The target was a putative bacterial pterin-4-alpha-carbinolamine dehydratase. Its site combined a short strand, neighboring loops, a helix and the helical C-terminal end of the chain. The binder was an antibody Fv.

Target sequence: MATLTQEKCSACNKQSQPANAEEIAELKPQIPEWNLIEVEGEPRLQRTYAFKNFKEALAFTNQIGHLAEAEGHHPALLTEWGKVTVTWWTHTISALHRNDFIMAAKTDEIASSAN

Starting binder: VH: EVQLVESGGGLVQPGGSLRLSCAASGFTFRNAWMNWVRQAPGKGLEWVGEIANKGADSTTHYAESVKGRFTISRDDSKNSLYLQMNSLKTEDTAVYYCARSQRVLPLDPNYKLKPVPWGQGTTVTVSS VL: DIVMTQTPLSLSVTPGQPASISCKSSQSLVTGNGYNLLNWVLQKPGQSPQRLIYEASNRYSGVPDRFSGSGSGTDFTLKISRVEAEDVGVYYCMQNLEYLTFGQGTKLEIK

In silico complex, binder last:
């Protein structure tokens, strides 16, 4: 957790290497609440957070948006009444990259500060 | 380690003003929603007000007993929360605490939240 | 405003015996997604308040399992299965559905 949250996202292009199985096995335990899912054959990291109403869910969404802009790496955000679902993956390689794990950890840090 | 440290309390006459500060460390202050809570001598806890983070436009809300007289503000660059108290009354005599809001609701029933500490408080005495 | 009413306001307990504190709210504390936003807080003598229970029944990390919360809607209970000397202080229920509102407090003493 602390190690990933202190890292900066790196530039990523079409030649960047996806996180391989060994790397995922090392990184995933550091973000244990995140689900490794597959959408149309592409791996993604996804977590849902609960809130008492839409107003607080939206406030959390905006915080993640600010994080994404600061790091230059962007998620899918689904904001519903009382919950936010955050999905990280690296679009340019259609796969997971270390950046996605960094951002998942930072997302958790924002949620922890809201508690 | 998470710490909240209040300061700025003191003795003030009725009708006077006082500004309290709360210095935060050990967490990302700009993401937190913050509260002021007070406790009159020998009495229970009373909520004073709340300020949201920037994601919620730093919106403030106040208890009816202080509305129009107290103003909560924050300076995220200094990790500081403030309470400006104007038109003070003797019933405002209390220890004033700052506290983080608990906002995220865990979906996993086996997950236990880590408690968010309160500050140690600063004493405000309003008397002639 | 949501009004929180605690009973009893004072408790004197022999060490090792159970204690029970009731909290009633003037309106339901259930969110639209089913969470009961009722909390229990302990203020030990000379100390700042410390959090014990969130969402009616969930213990914060580090809180002994002799503390348990129950209830829903408007009626909630905090139980201590075996009171210890370190449990002395004032217990407050607190709703966080609509800002914050505290009960009057229940002073727990050892006899």
């Amino acid at each position: 957790m602390a190690t990933l949250t202190q890292e900066k996202c790196s530039a990523c292009n079409k030649q960047s290497q996806p996180a391989n199985a060994e790397e995922i096995a090392e990184l995933k335990p550091q973000i244990p609440e995140w689900n490794l899912i597959e959408v149309e054959g592409e791996p993604r990291l996804q977590r849902t957070y609960a809130f008492k109403n839409f107003k607080e869910a939206l406030a959390f969404t905006n915080q993640i948006g600010h994080l994404a802009e600061a790091e230059g790496h962007h998620p899918a955000l689904l904001t519903e009444w009382g919950k936010v679902t955050v999905t990280w993956w690296t679009h340019t390689i259609s796969a997971l990259h270390r950046n996605d794990f960094i951002m998942a950890a930072k997302t958790d840090e924002i949620a922890s500060s809201a508690n | 380690e998470v710490q909240l440290v209040e300061s700025g309390g003191g003795l003030v006459q009725p009708g006077g003003s006082l500004r309290l500060s709360c210095a935060a460390s050990g967490f990302t202050f700009r993401n937190a929603w913050m509260n002021w809570v007070r406790q009159a001598p020998g009495k229970g806890l009373e909520w004073v007000g709340e300020i949201a983070n920037k994601g919620a436009d730093s919106t403030t809300h106040y208890a009816e007993s202080v509305k129009g007289r107290f103003t909560i503000s924050r300076d995220d660059s200094k990790n500081s929360l403030y309470l400006q108290m104007n038109s003070l009354k003797t019933e405002d005599t209390a220890v004033y605490y700052c506290a983080r809001s608990q906002r995220v609701l865990p979906l996993d029933p086996n997950y236990k939240l880590k408690p968010v500490p309160w500050g140690q408080g600063t004493t405000v005495t309003v008397s002639s | 405003d949501i009004v929180m009413t605690q009973t009893p306001l004072s408790l004197s307990v022999t060490p090792g015996q159970p204690a029970s504190i009731s909290c009633k709210s003037s309106q339901s504390l259930v969110t639209g997604n089913g969470y009961n936003l009722l909390n229990w807080v302990l203020q030990k003598p000379g100390q700042s308040p410390q959090r014990l229970i969130y969402e009616a029944s969930n213990r914060y990390s580090g809180v002994p399992d002799r503390f348990s919360g129950s209830g829903s809607g408007t009626d909630f209970t905090l139980k201590i299965s075996r009171v210890e000397a370190e449990d002395v202080g004032v217990y407050y229920c607190m709703q966080n559905l609509e800002y914050l509102t505290f009960g009057q407090g229940t002073k727990l003493e050892i006899k």

Binder residues carry the prefix H: (heavy chain) or L: (light chain) and are numbered sequentially along each chain; unprefixed residues belong to the target. All structures were computed, and every effect came from comparing predicted interfaces rather than from measurement. Each variant was built on, and compared with, the best design so far, called the reference.

## Variant 1: CDR-L3

L:L97D + L:Y99R placed opposite charges near the target's K52. The backbone of L:L97 had hydrogen-bonded to that lysine, while L:Y99 only grazed it. With the starting design as the baseline, the pair lowered predicted affinity. No reliable pose emerged, so the cause remained uncertain, and the starting design stayed the reference.

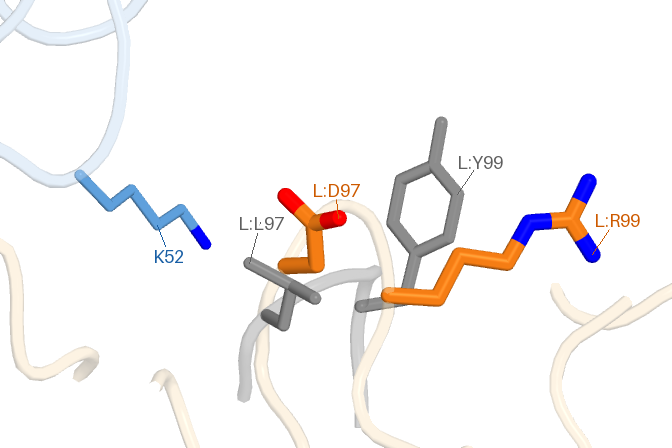
L:L97D + L:Y99R beside K52, with old side chains in gray, new ones in orange and target residues in blue. Each close-up shows one of several predicted models, with close polar atoms joined by dashes; only those that persist from model to model count as bonds in the text.

## Variant 2: Across the heavy-chain loops

This variant combined H:N31Y + H:K54E + H:L107R + H:V116A. H:N31 had hydrogen-bonded to Q63 and rested against I110, and H:L107 had lain on T48 and A50. H:K54 had no lasting contact, and H:V116 only brushed N115. Calculations indicated that the combination strongly favored complex formation, and it became the reference.

H:Y31 spread over Q63, E109, I110 and S113, while H:E54 hydrogen-bonded to Q63 and met the target's H66. Nearby, H:T28 gained a hydrogen bond to E109. H:A116 remained marginal, and H:R107 lost the strand contacts. Broader coverage of the helices plausibly outweighed that loss, although no single change could be credited.

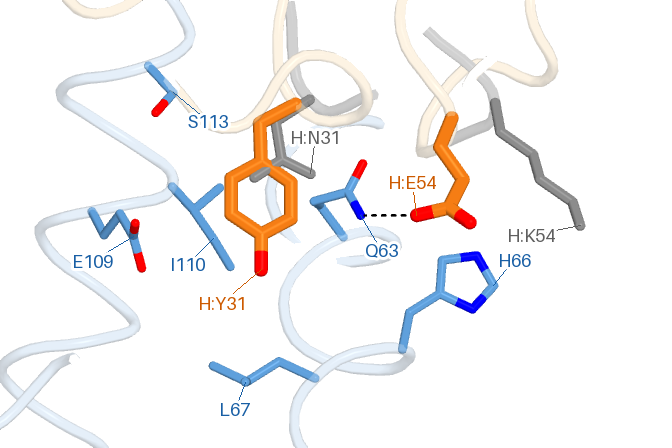
H:N31Y + H:K54E among target residues Q63, H66, E109, I110 and S113.

## Variant 3: A glycine and a serine

H:G55A + H:S101D replaced a glycine whose backbone hydrogen-bonded to N62 and Q63, and a serine at the fringe of A114 and N115. The variant was predicted to be strongly affinity-lowering and gave no dependable pose. A methyl group may have crowded the helix or disturbed a turn suited to glycine, but the new aspartate could also have been responsible.

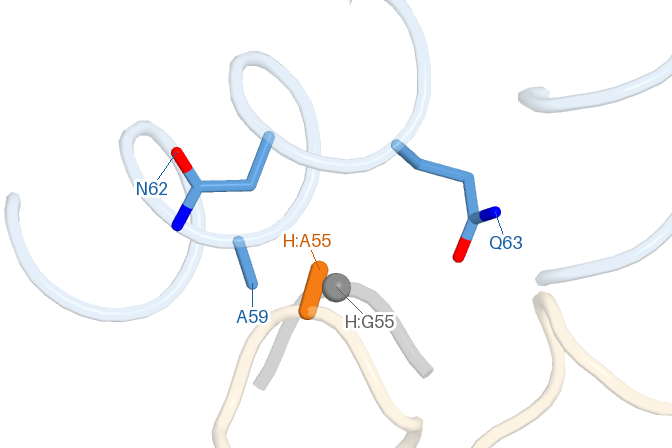
H:G55A, overlaid on the reference pose, near A59, N62 and Q63.

## Variant 4: Neighbors in CDR-H1

In H:F27Y + H:T28N, the original phenylalanine had lightly touched S113, and the threonine had hydrogen-bonded to E109. The changes were expected to make the antibody bind worse. H:Y27 added no contact, and H:N28 only skimmed E109 and S113. Asparagine can also donate hydrogen bonds, but its amide apparently did not reproduce the geometry of the threonine hydroxyl.

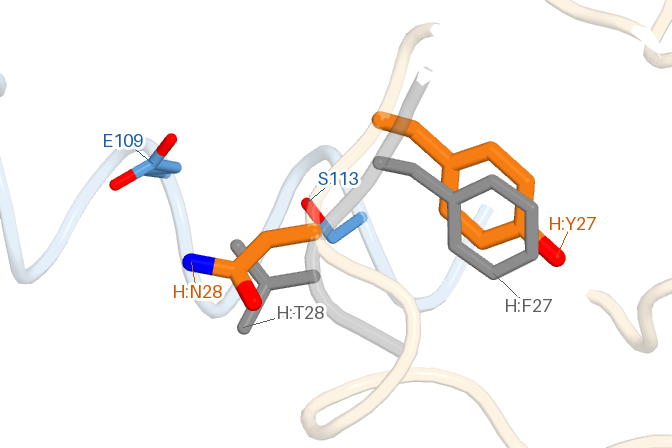
H:F27Y + H:T28N beside E109 and S113.

## Variant 5: CDR-H1 and CDR-H2

H:Y31H + H:A56S altered the tyrosine covering Q63, E109, I110 and S113, along with an alanine that just reached A59. Per the model, the pair probably impaired recognition severely. No trustworthy pose showed why, though histidine's smaller, more polar ring may have covered the helical patch less well.

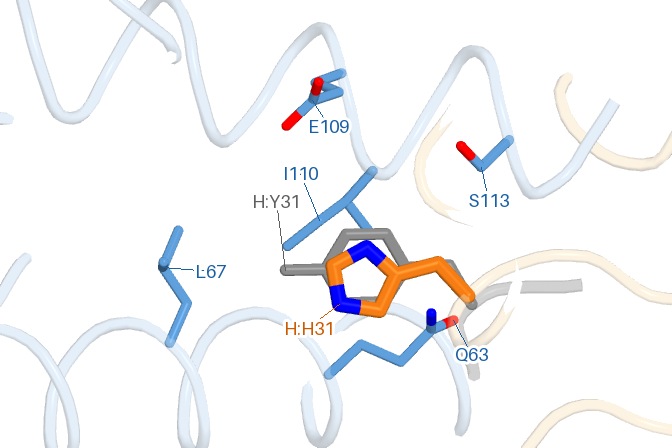
H:Y31H with Q63, L67, E109, I110 and S113 of the target.

## Variant 6: CDR-H1, CDR-H3 and CDR-L1

The changes were H:R30F + H:Y31F + H:L105S + L:N33R. H:R30 had grazed Q63, next to H:Y31 on the helices. H:L105 had paired its backbone with that of A50 and nestled against A50, F51 and K52. L:N33 had hydrogen-bonded to the backbones of F51 and G82 and leaned on W81.

Relative to the reference, predicted affinity fell sharply, and the complex could not be placed with confidence. Losing the leucine's nonpolar bulk or the asparagine's bonds were plausible causes, but neither could be separated from the other changes.

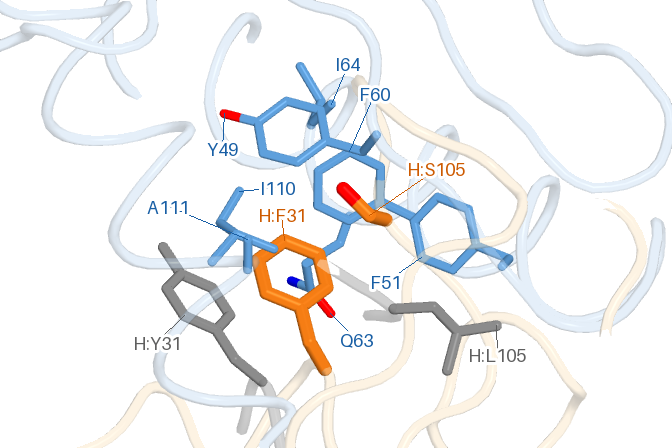
H:Y31F + H:L105S, overlaid on the reference pose, with Y49, F51, F60, Q63 and I110.

## Variant 7: Adding and removing charge

H:A52D + H:R107L changed two residues that had no persistent contact with the target, the second back to its starting identity. Calculations indicated that the pair favored complex formation, and it became the reference.

H:D52 formed a salt bridge with K55, and H:L107 again lay on T48 and A50. H:W33 also settled against A59 and A114, and H:F27 against S113. Both changes made chemical sense, with an acid facing a lysine and a nonpolar side chain on the strand, but their shares were not resolved.

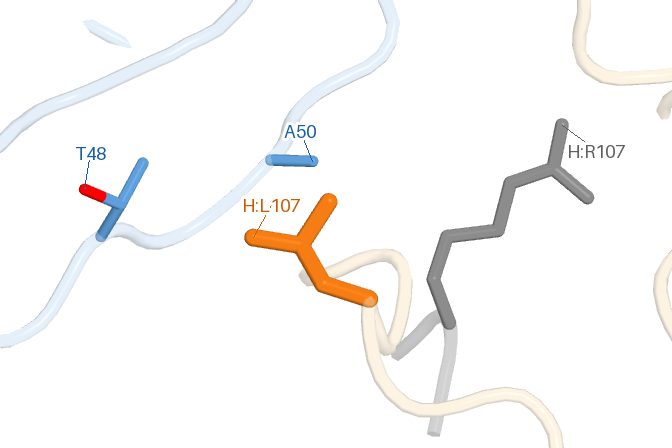
H:R107L beside T48 and A50.

## Variant 8: Heavy-chain positions 30 and 107

H:R30Y + H:L107S replaced the arginine at the edge of Q63 and the leucine on T48 and A50. The variant was computed to be strongly affinity-lowering and lacked a reliable pose. Serine probably offered the strand too little nonpolar surface. Yet an earlier reference had managed without that contact, so H:R30Y may also have mattered.

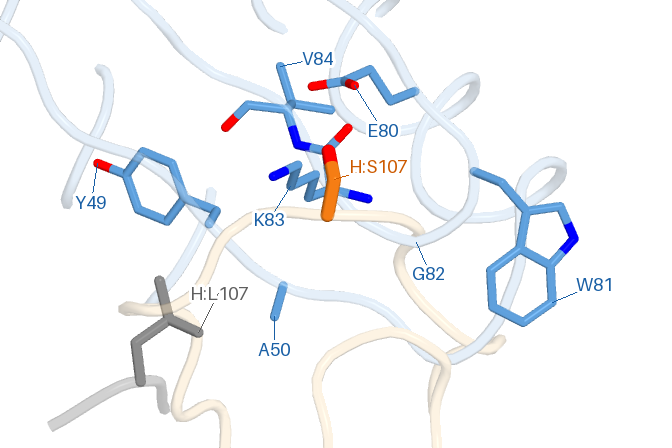
H:L107S, overlaid on the reference pose, with Y49, A50, W81 and G82.

## Variant 9: The base of CDR-H3

Before H:R100H + H:S101Y, the arginine had rested against S113 and N115, and the serine had scarcely reached A114 and N115. The resulting antibody was predicted to bind far worse, with no convincing arrangement of the complex. Adjacent rings may have fitted poorly beside the target's C-terminus or reshaped the binder's loop.

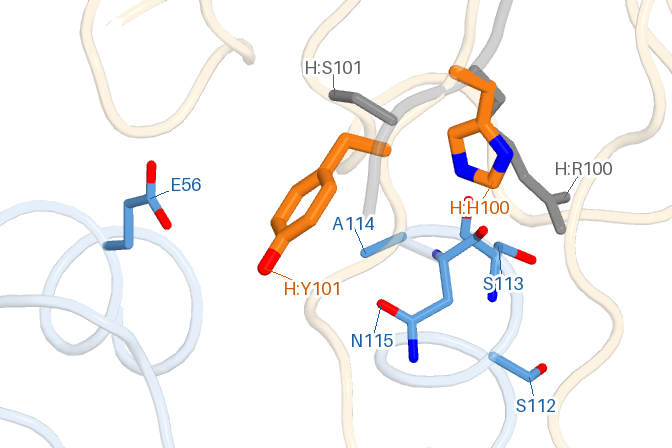
H:R100H + H:S101Y, overlaid on the reference pose, near E56 and S112 through N115.

## Variant 10: Around F51

H:L105H + L:N33S changed the leucine lying along A50, F51 and K52, and the asparagine bonded to the backbones of F51 and G82. According to the model, recognition probably suffered greatly, and no pose was secure. As in variant 6, a polar residue replaced the leucine while the amide was lost. The result suggested that at least one was important, without showing which.

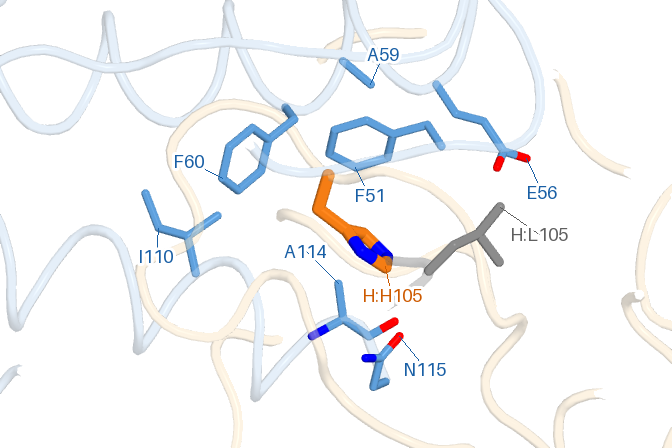
H:L105H, overlaid on the reference pose, with F51, E56, A59, F60 and I110.

## Variant 11: Two arginines

H:R30Q + H:R103L removed two positive charges. H:R30 had only brushed Q63, whereas H:R103 had formed a salt bridge with E56 and backbone hydrogen bonds to A114 and N115, despite lying near the like-charged K52. Against the reference, the pair lowered predicted affinity.

H:L103 kept the backbone bonds and touched A114, but the salt bridge was gone, and H:Q30 made no stable contact. Pairing with E56 seemed to be worth more than relief from repulsion by K52.

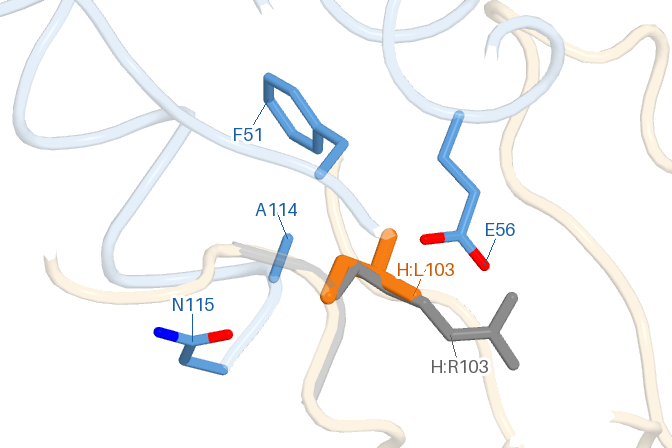
H:R103L with F51, E56, A114 and N115.

## Variant 12: Redistributing aromatic bulk

H:F27T + H:A56W removed the ring resting on S113 and enlarged the alanine bordering A59. Calculations indicated that this strongly disfavored complex formation. Without a dependable pose, lost packing at S113 and crowding of the helix by tryptophan both remained conjectures.

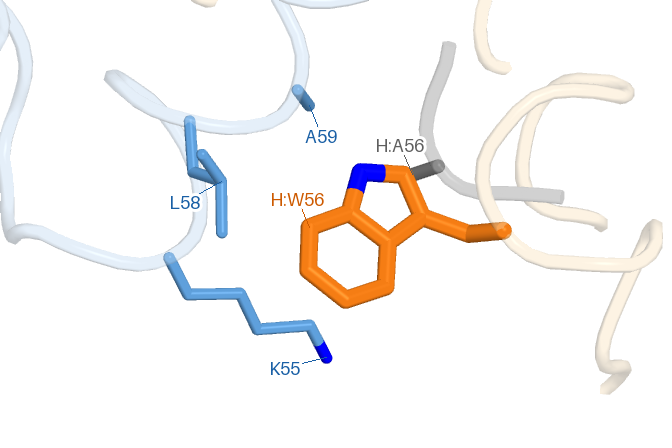
H:A56W beside the target's K55, L58 and A59.

## Variant 13: Less polar side chains

H:Q102I + L:Y35F replaced a glutamine lying against N115 and a tyrosine lying against A50. The variant was predicted to be affinity-enhancing and became the reference.

Both new residues kept the same partners. H:R100 exchanged its packing on S113 for a hydrogen bond to that residue's backbone, while H:R103 lost its backbone bond to A114. These contacts did not clearly explain the gain. Shedding polar groups that made no bond to the target may have reduced the cost of excluding water.

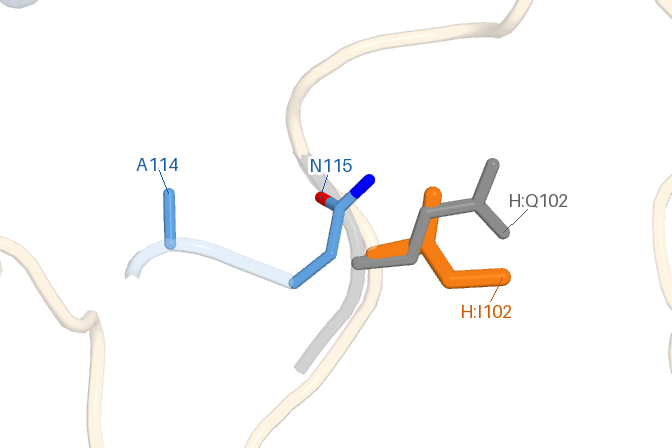
H:Q102I beside A114 and N115.

## Variant 14: CDR-H3 and CDR-L3

H:V104A + L:N96D shortened a valine set among Y49, F51 and A111, and made acidic a residue whose backbone bonded to K52. The changes were expected to make the antibody bind far worse.

H:A104 retained A111 and its backbone bond to N115 but no longer reached either aromatic residue. L:D96 kept the bond to K52 without adding a salt bridge. An underfilled hydrophobic pocket was the likeliest explanation.

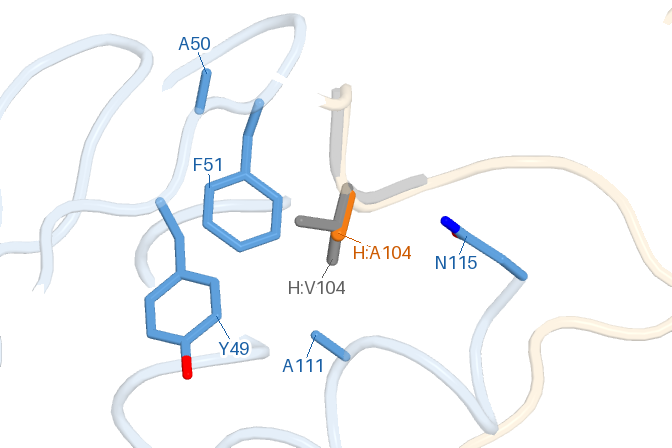
H:V104A among Y49, A50, F51, A111 and N115.

## Variant 15: Partners of the target backbone

H:R100Y + L:N33L replaced residues that hydrogen-bonded to the target's main chain, the arginine at S113 and the asparagine at F51 and G82. Per the model, the pair probably weakened recognition by a wide margin.

H:Y100 only grazed S113 and N115. L:L33 lay against W81, G82 and K83, but its side chain could form no hydrogen bonds. H:T28 also lost its bonds to E109 and S113. Nonpolar contact apparently failed to compensate for these directional interactions.

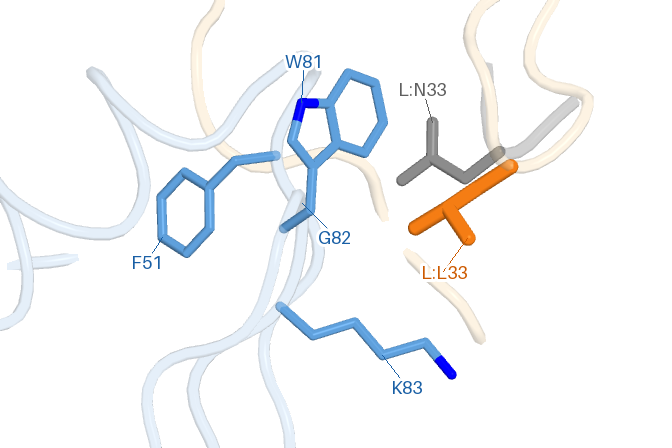
L:N33L with F51, W81, G82 and K83.

## Variant 16: Heavy-chain positions 28 and 116

In H:T28N + H:A116P, the threonine had hydrogen-bonded to E109 and, through its backbone, to S113, while the alanine just reached N115. With the reference as the baseline, predicted affinity dropped steeply.

H:N28 lost both bonds, and H:P116 remained peripheral. The loss at E109 echoed variant 4, pointing to a preference for threonine, though proline may also have strained CDR-H3.

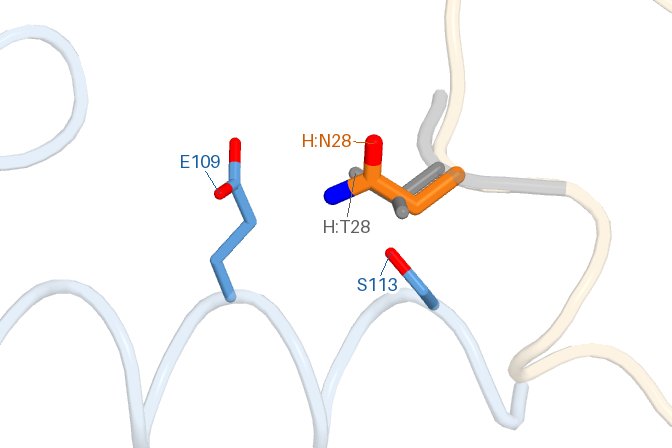
H:T28N beside E109 and S113.

## The resulting interface

Variant 13 was the best design overall, with a confidently modelled interface and a predicted ranking far above the start. It differed from the starting binder by H:N31Y + H:A52D + H:K54E + H:Q102I + H:V116A + L:Y35F.

Final binder: VH: EVQLVESGGGLVQPGGSLRLSCAASGFTFRYAWMNWVRQAPGKGLEWVGEIDNEGADSTTHYAESVKGRFTISRDDSKNSLYLQMNSLKTEDTAVYYCARSIRVLPLDPNYKLKPAPWGQGTTVTVSS VL: DIVMTQTPLSLSVTPGQPASISCKSSQSLVTGNGFNLLNWVLQKPGQSPQRLIYEASNRYSGVPDRFSGSGSGTDFTLKISRVEAEDVGVYYCMQNLEYLTFGQGTKLEIK

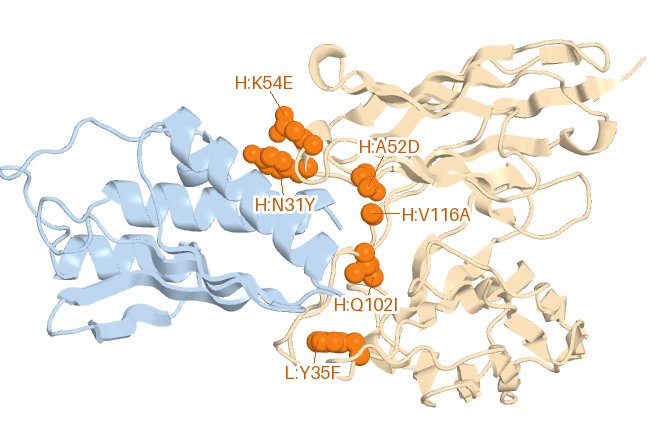
The final complex, with the target in pale blue, the binder in pale orange and side chains that differ from the start as orange spheres.

Because changes were always made in groups, preferences at single positions remained inferences. The predictions favored an aliphatic center in CDR-H3: H:V104 among Y49, F51 and A111, H:L105 along A50 to K52, and H:L107 on T48 and A50. Nonpolar H:I102 and L:F35 suited its margins. On the helices, they favored a broad aromatic ring at H:Y31 and small residues at H:G55 and H:A56.

Around that center, the favored polar residues each had a specific partner: acidic H:D52 with K55, basic H:R103 with E56, H:E54 with Q63, H:T28 with E109, and H:R100 and L:N33 with the target's backbone. The predictions argued against shrinking the central side chains or making them polar, adding bulk beside A59, introducing charges into CDR-L3 near K52, and trading well-placed hydrogen bonds or salt bridges for nonpolar contact.